# A helical minibinder against an Stc1 domain-containing protein

The starting design is a 76-residue minibinder that lays two helices against an Stc1 domain-containing protein from Agaricomycotina.

Target sequence: MAELSTSPTTSSSSIELNDALFCHHGREVCSDCQFDGREDNNLVFGFDPSPRDPLNVPDYSLNKEGKYNCKKHGSDTCNLCYNWKKQISKLNKEAKKSGRKDSGSNFF

Starting design: SAAFRRALARARERVRDYLRRSYVLYLERNGLLASMSPAEIDREFERKLREPMAFKADRLLRRLVRRIERRFARAQ

Predicted structure:
Amino acid sequence: MAELSTSPTTSSSSIELNDALFCHHGREVCSDCQFDGREDNNLVFGFDPSPRDPLNVPDYSLNKEGKYNCKKHGSDTCNLCYNWKKQISKLNKEAKKSGRKDSGSNFF
Amino acid sequence: SAAFRRALARARERVRDYLRRSYVLYLERNGLLASMSPAEIDREFERKLREPMAFKADRLLRRLVRRIERRFARAQ
């Protein structure tokens, strides 16, 4: 069944790790899923649009309550493993150093 | 509550500001920025926000609203 979709409701194919959005494979950018969560995560954590690399996602496991626990500490809200703000800030600095310019949306 | 409504208003503003900056980067990338005044940029952005960007803006807003709702639920 073919569906022309402009809908933002495909979030059911995504997962959340401590307020950050990833595909169901646990990747922030995934060509298999045609997924890019960087706009959502930049916005949620208070950053401007940026051509940064994808977040590095630590090992996690799904528990019986449906929470995604970091493997190192067993926490779904781990401030060490899931400190996305710190990682985004670092990746933004790295992108700026490398002179990247491709951070705007193509939907204009 | 007034606090909740204020948080929603702020979320709408944050989505708008984010998308405007993304639009400005798009204009720069395509060599269009130098040919537009600030007023022209704002007018074109508002037009696009209502038409081609409406679904993206709504998705981003829902993301922030969900986070706000969780925050206020925890405070209960």

The binder's Tyr18, Leu60 and Leu64 gather around Leu43 on a target helix. Its Tyr23, Tyr26, Lys48 and Met53 meet the target's terminal Phe108, while Lys56 and several arginines pair with acidic target residues. All structures and binding changes described here come from a prediction model rather than from measurement. Each candidate is compared with its parent, the best design so far.

## Tyr18→Val/Leu19→Ile/Arg59→Tyr

This candidate is predicted to weaken binding. Val18 lacks the tyrosine's hydrogen bond to the target's Asn42, and Tyr59 trades a salt bridge with target Asp40 for a hydrogen bond to Glu16. Ile19 leans more firmly on the target's terminal phenylalanines, but the binder shifts and its Arg21 leaves target Asp48. The lost polar pairings may outweigh the gains.

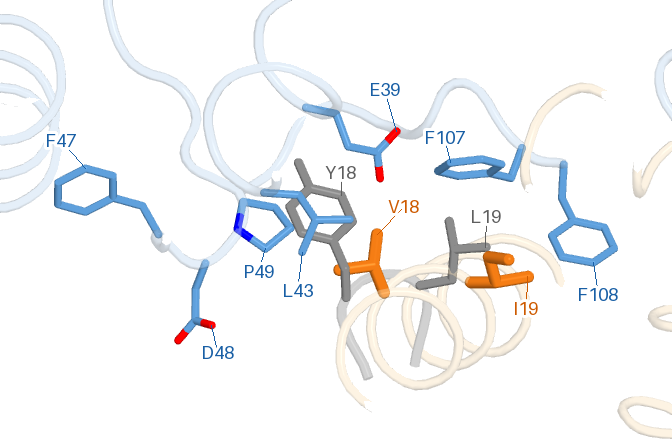
Tyr18→Val and Leu19→Ile near target Leu43, Pro49 and Phe107, with old side chains gray, new ones orange and target residues blue. The close-ups each come from a single predicted structure, whose polar contacts are dashed; the description keeps to bonds found in a majority of the models.

## Pro52→Glu

The edit is predicted to strengthen binding, and the candidate becomes the parent. Pro52 only grazes the target's Phe107, and Glu52 has no lasting contact, so the interface offers no direct explanation. Glutamate may suit the second helix better, since proline lacks a backbone amide hydrogen.

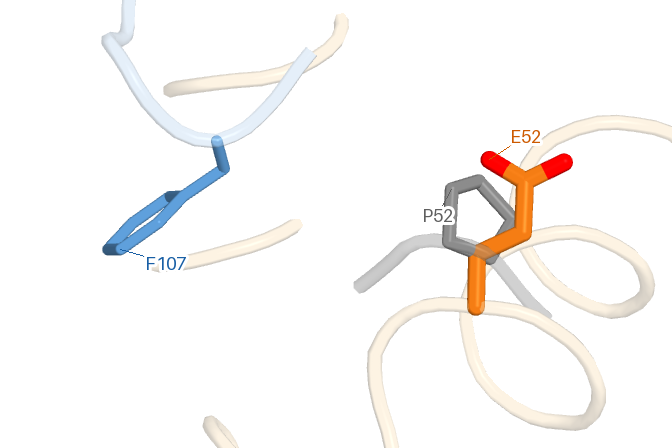
Pro52→Glu beside target Phe107.

## Arg14→Gln/Tyr23→Phe

Predicted binding is essentially unchanged, and the parent stays. Gln14 preserves the arginine's hydrogen bond to the backbone of target Leu43, while Phe23 still rests against target Phe108. Neither the charge nor the hydroxyl appears essential.

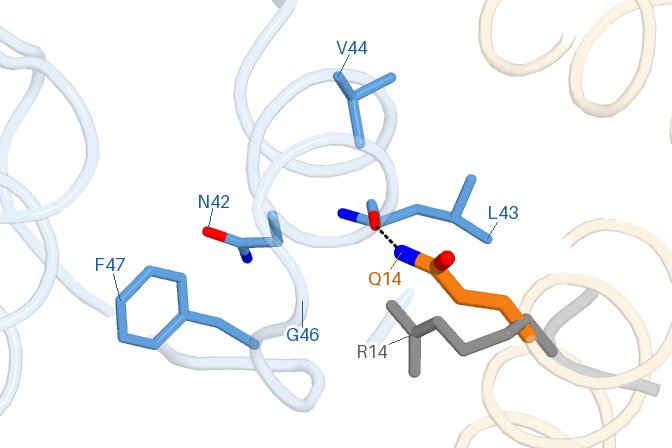
Arg14→Gln near target Leu43, Val44 and Gly46.

## Ser22→Val/Asp58→Tyr/Leu60→Arg

This candidate is expected to be a much weaker binder. Arg60 gains salt bridges to the target's Glu39 and Asp40 but gives up leucine's contact with Leu43, and the binder moves. Val22 remains against target Phe108, and position 58 stays out of contact. Exchanging a central nonpolar contact for charge is a plausible cause, though it is not tested alone.

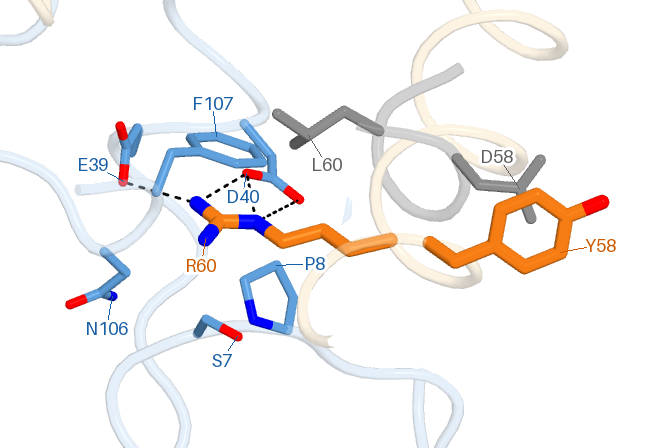
Leu60→Arg and Asp58→Tyr with target Glu39, Asp40 and Phe107, the old binder laid onto the new pose.

## Val15→Ala

By the model, the alanine variant is less likely to bind. Ala15 actually sits against the target's Leu43, which valine only brushes, but the neighbouring binder Arg14 loses its hydrogen bond to that residue's backbone. Valine may help by maintaining the local geometry.

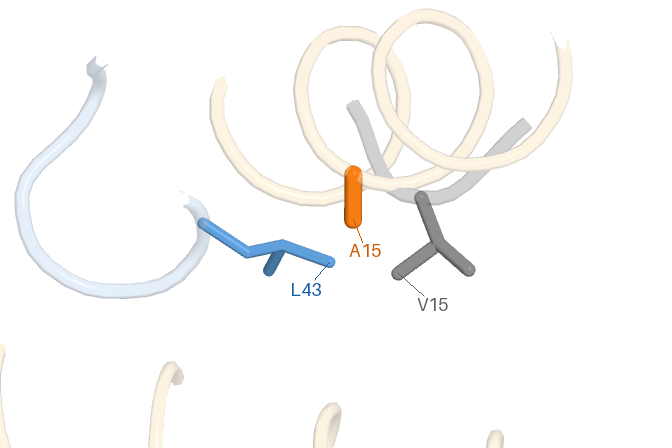
Val15→Ala beside target Leu43.

## Phe55→Lys/Leu64→Tyr

Together these edits are predicted to impair binding severely. Leu64 covers the target's Leu43 and Val44, whereas Tyr64 keeps only Val44. The binder shifts, and its Arg14 again loses its backbone hydrogen bond. Lys55 forfeits only a faint contact with target Leu4 and Ser5, so a poorly fitting ring at 64 is the likelier cause.

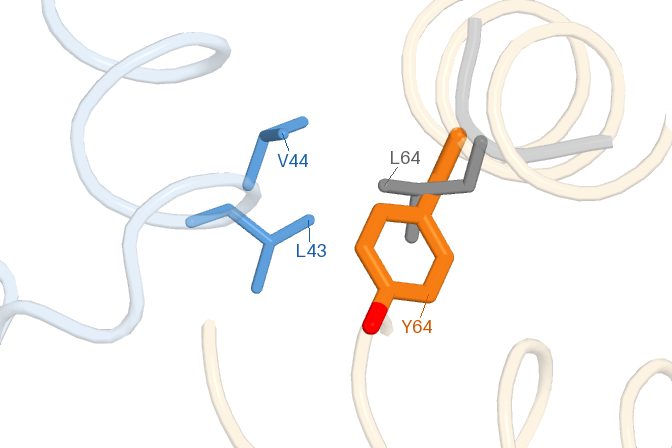
Leu64→Tyr at target Leu43 and Val44, the old binder laid onto the new pose.

## Tyr23→Phe/Lys48→Ala/Arg67→Tyr

This combination is predicted to improve binding and is carried forward. Phe23 and Ala48 both retain contact with the target's Phe108. Tyr67 lies against target Asp19 and Val44 without the arginine's salt bridge or backbone hydrogen bond, while the binder's Arg74 picks up a salt bridge to Asp19. A ring may suit this partly nonpolar spot when another residue supplies the charge, but no single edit can be credited.

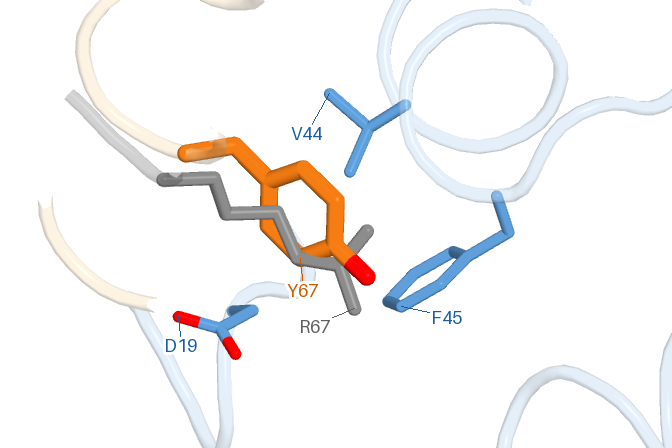
Arg67→Tyr near target Asp19, Val44 and Phe45.

## Asp58→Glu

The model finds no appreciable change in binding, so the edit is not kept. Neither acid has a steady contact with the target, and both carry the same charge.

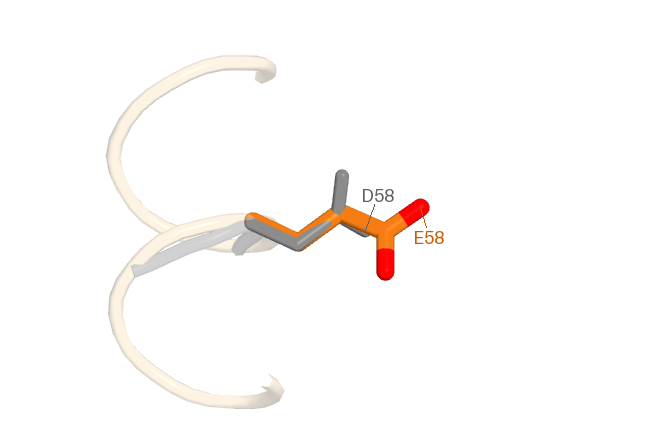
Asp58→Glu, with no target residue close enough to be drawn.

## Arg14→Ile/Ala48→Ile/Lys56→Tyr

A weaker binder is expected here. Ile48 still touches the target's Phe108, but the other new side chains disengage. Ile14 cannot donate a side-chain hydrogen bond to the backbone of target Leu43. Tyr56 loses the lysine's salt bridge to target Glu39 and its hydrogen bond to the Phe107 backbone. Either loss could account for the decline.

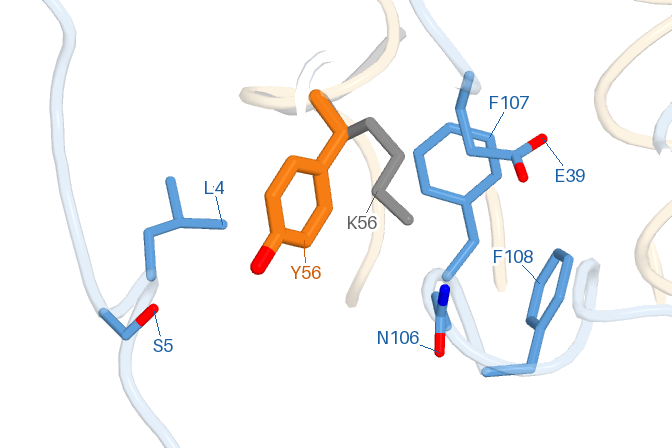
Lys56→Tyr near target Glu39, Asn106 and Phe107.

## Phe23→Leu

Binding is predicted to stay about level, and the parent is retained. Leu23 touches the target's Phe107 instead of Phe108, and the binder's Arg29 loses its salt bridge to target Asp102. A sizeable nonpolar side chain seems sufficient at 23, aromatic or not.

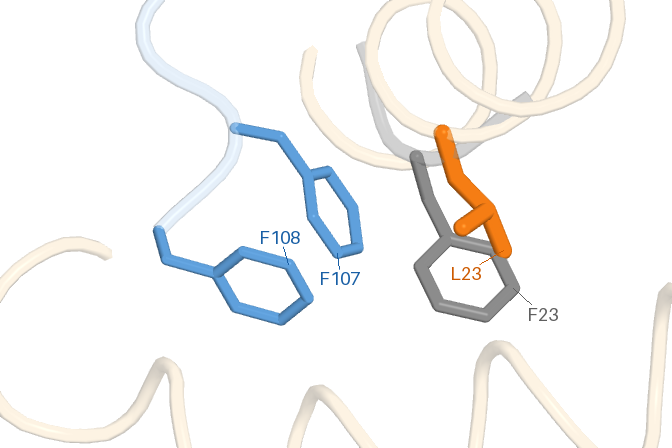
Phe23→Leu beside target Phe107 and Phe108.

## Tyr18→Trp/Phe23→Thr/Met53→Glu

This candidate is far less likely to bind, by the model. Trp18 keeps most of the tyrosine's neighbours but exchanges the hydrogen bond with target Asn42 for one to the Phe47 backbone. Thr23 and Glu53 both touch the target's Phe108, putting a small polar group and a charge against its ring. Poorer nonpolar cover and the loss of Asn42 may both contribute.

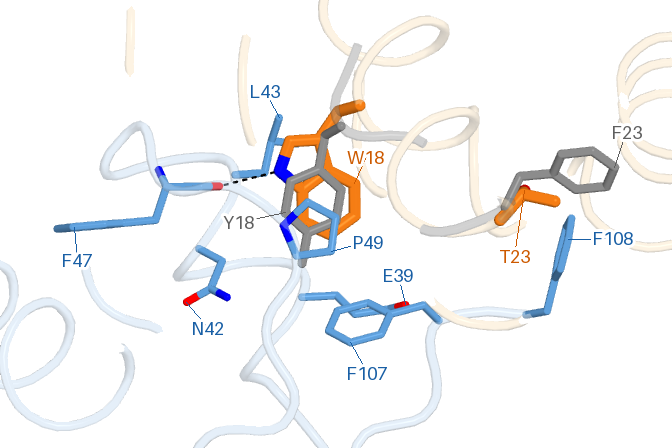
Tyr18→Trp and Phe23→Thr among target Asn42, Phe47, Phe107 and Phe108.

## Val15→Ile/Tyr26→Val/Lys56→Leu

These edits are predicted to weaken binding sharply, and the model cannot place the binder reliably. In the parent, Val15 touches the target's Leu43, Tyr26 meets Phe108, and Lys56 pairs with Glu39. Leucine cannot make that polar interaction, and valine offers less surface than tyrosine, but the cause remains uncertain.

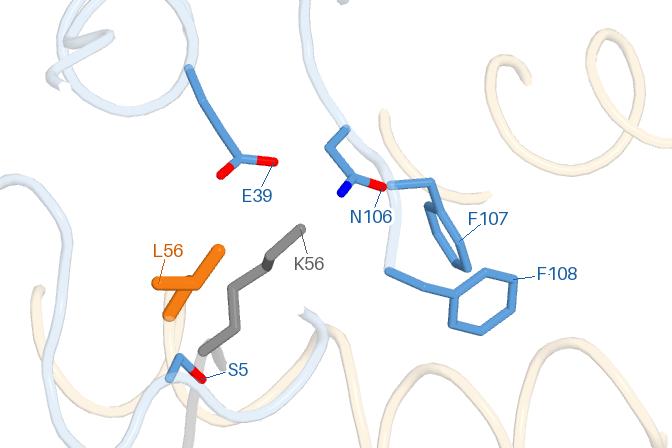
Lys56→Leu near target Glu39 and Phe107, the variant laid onto the parent's pose.

## Lys56→His/Asp58→Glu

This pair is expected to give a stronger binder and becomes the parent. His56 replaces the salt bridge to the target's Glu39 with a hydrogen bond and lays its ring against Asn106 and Phe107. The binder's Tyr18 and Ser22 also gain hydrogen bonds to the backbone of target Gly104 and Ser103, respectively. Because Glu58 alone made no difference, histidine probably drives the gain. Its compact, polar ring engages Glu39, which Tyr56 did not.

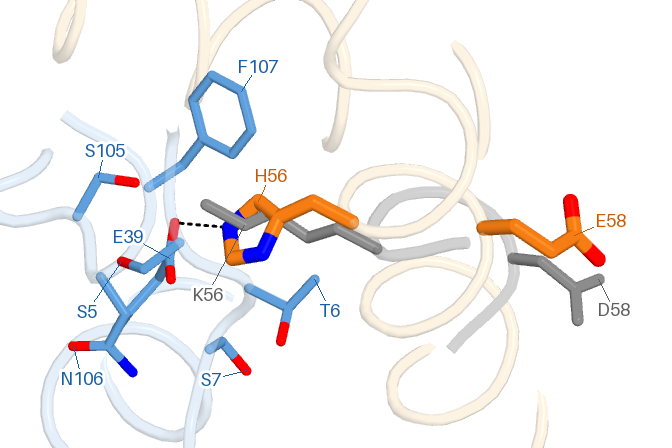
Lys56→His and Asp58→Glu near target Glu39, Asn106 and Phe107.

## Phe23→Tyr/Arg29→Asn/Leu60→Ile

The model predicts impaired binding. Asn29 reaches the backbone of target Asp102 but loses the arginine's salt bridge there and its hydrogen bond to the Phe108 backbone. Ile60 keeps target Asp40 and Leu43 but not Glu39, while Tyr23 still meets Phe108. The binder's Tyr18 and Ser22 lose their new hydrogen bonds, suggesting a looser hold on the target's tail.

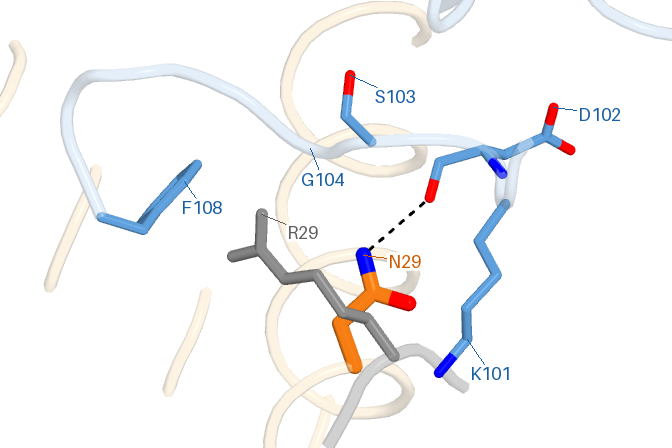
Arg29→Asn near target Lys101, Asp102 and Phe108.

## Arg14→Tyr/Arg59→Ala/Leu60→Phe

A much weaker binder is expected, with no dependable bound arrangement. The edits remove the arginines that hold the target's Leu43 backbone and Asp40, and put a bulky ring where leucine fitted against Leu43. Their separate effects cannot be resolved.

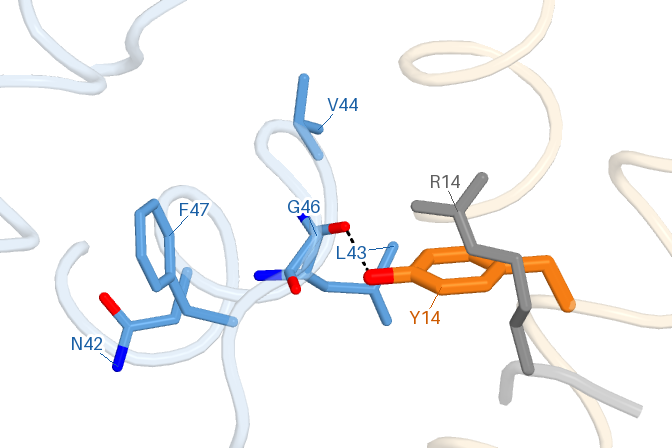
Arg14→Tyr near target Leu43, Val44 and Gly46.

## Glu52→Val

This single edit makes binding far less likely, by the model, and leaves the binder's placement uncertain. Glu52 only skims the target's Phe107, so contacts do not explain the effect. Like proline, β-branched valine favors helices less than glutamate does, which hints at a structural role.

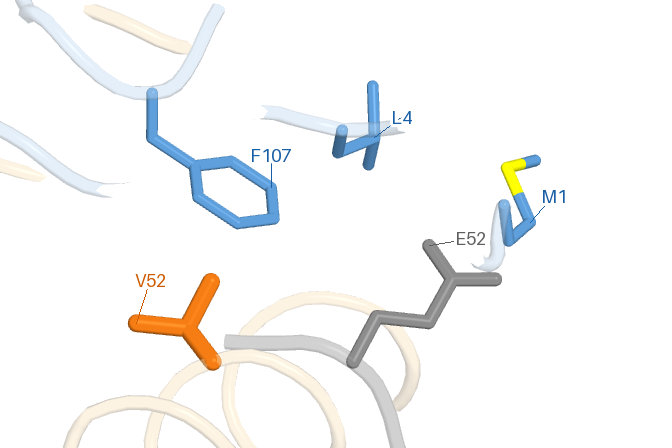
Glu52→Val near target Met1, Leu4 and Phe107, the variant laid onto the parent's pose.

## The final design and what the target favors

The best design carries Tyr23→Phe/Lys48→Ala/Pro52→Glu/Lys56→His/Asp58→Glu/Arg67→Tyr. It is predicted to bind far more strongly than the start, with a confidently modelled interface.

Final design: SAAFRRALARARERVRDYLRRSFVLYLERNGLLASMSPAEIDREFERALREEMAFHAERLLRRLVRYIERRFARAQ

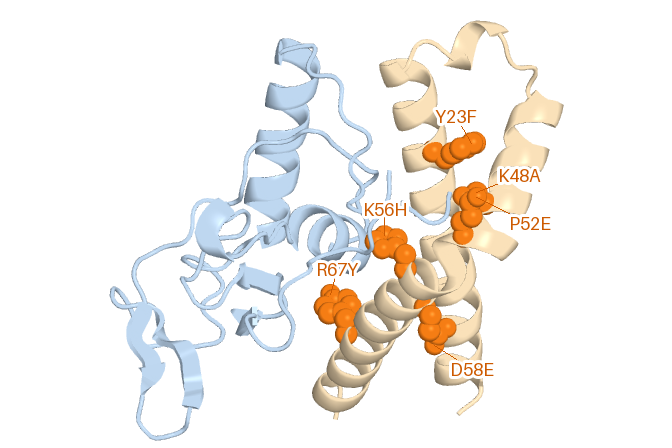
The final complex, with the target pale blue, the binder pale orange and side chains that differ from the start as orange spheres.

The predictions favor a close fit around the target's Leu43, supplied by the binder's Val15, Tyr18, Leu60 and Leu64, with Tyr18 also hydrogen-bonding to target Asn42. Every candidate altering one of these four fares worse, though only Val15 is changed alone. Binder position 14 appears to need a flexible hydrogen-bond donor, such as arginine or glutamine.

At the target's tail, the predictions favor nonpolar cover for Phe107 and Phe108 from binder positions 23, 26 and 53, with phenylalanine or leucine at 23. Histidine at 56 links this patch to target Glu39. Binder arginines at 21, 29 and 59 meet target Asp48, Asp102 and Asp40, respectively, and those at 66, 70 and 74 cover Glu16 and Asp19 alongside Tyr67. Glutamate is preferred at 52 despite its minimal contact.

The predictions argue against proline or valine at 52, side chains at 56 that fail to engage target Glu39, charge or extra bulk at 60 and 64, and polar replacements against target Phe108.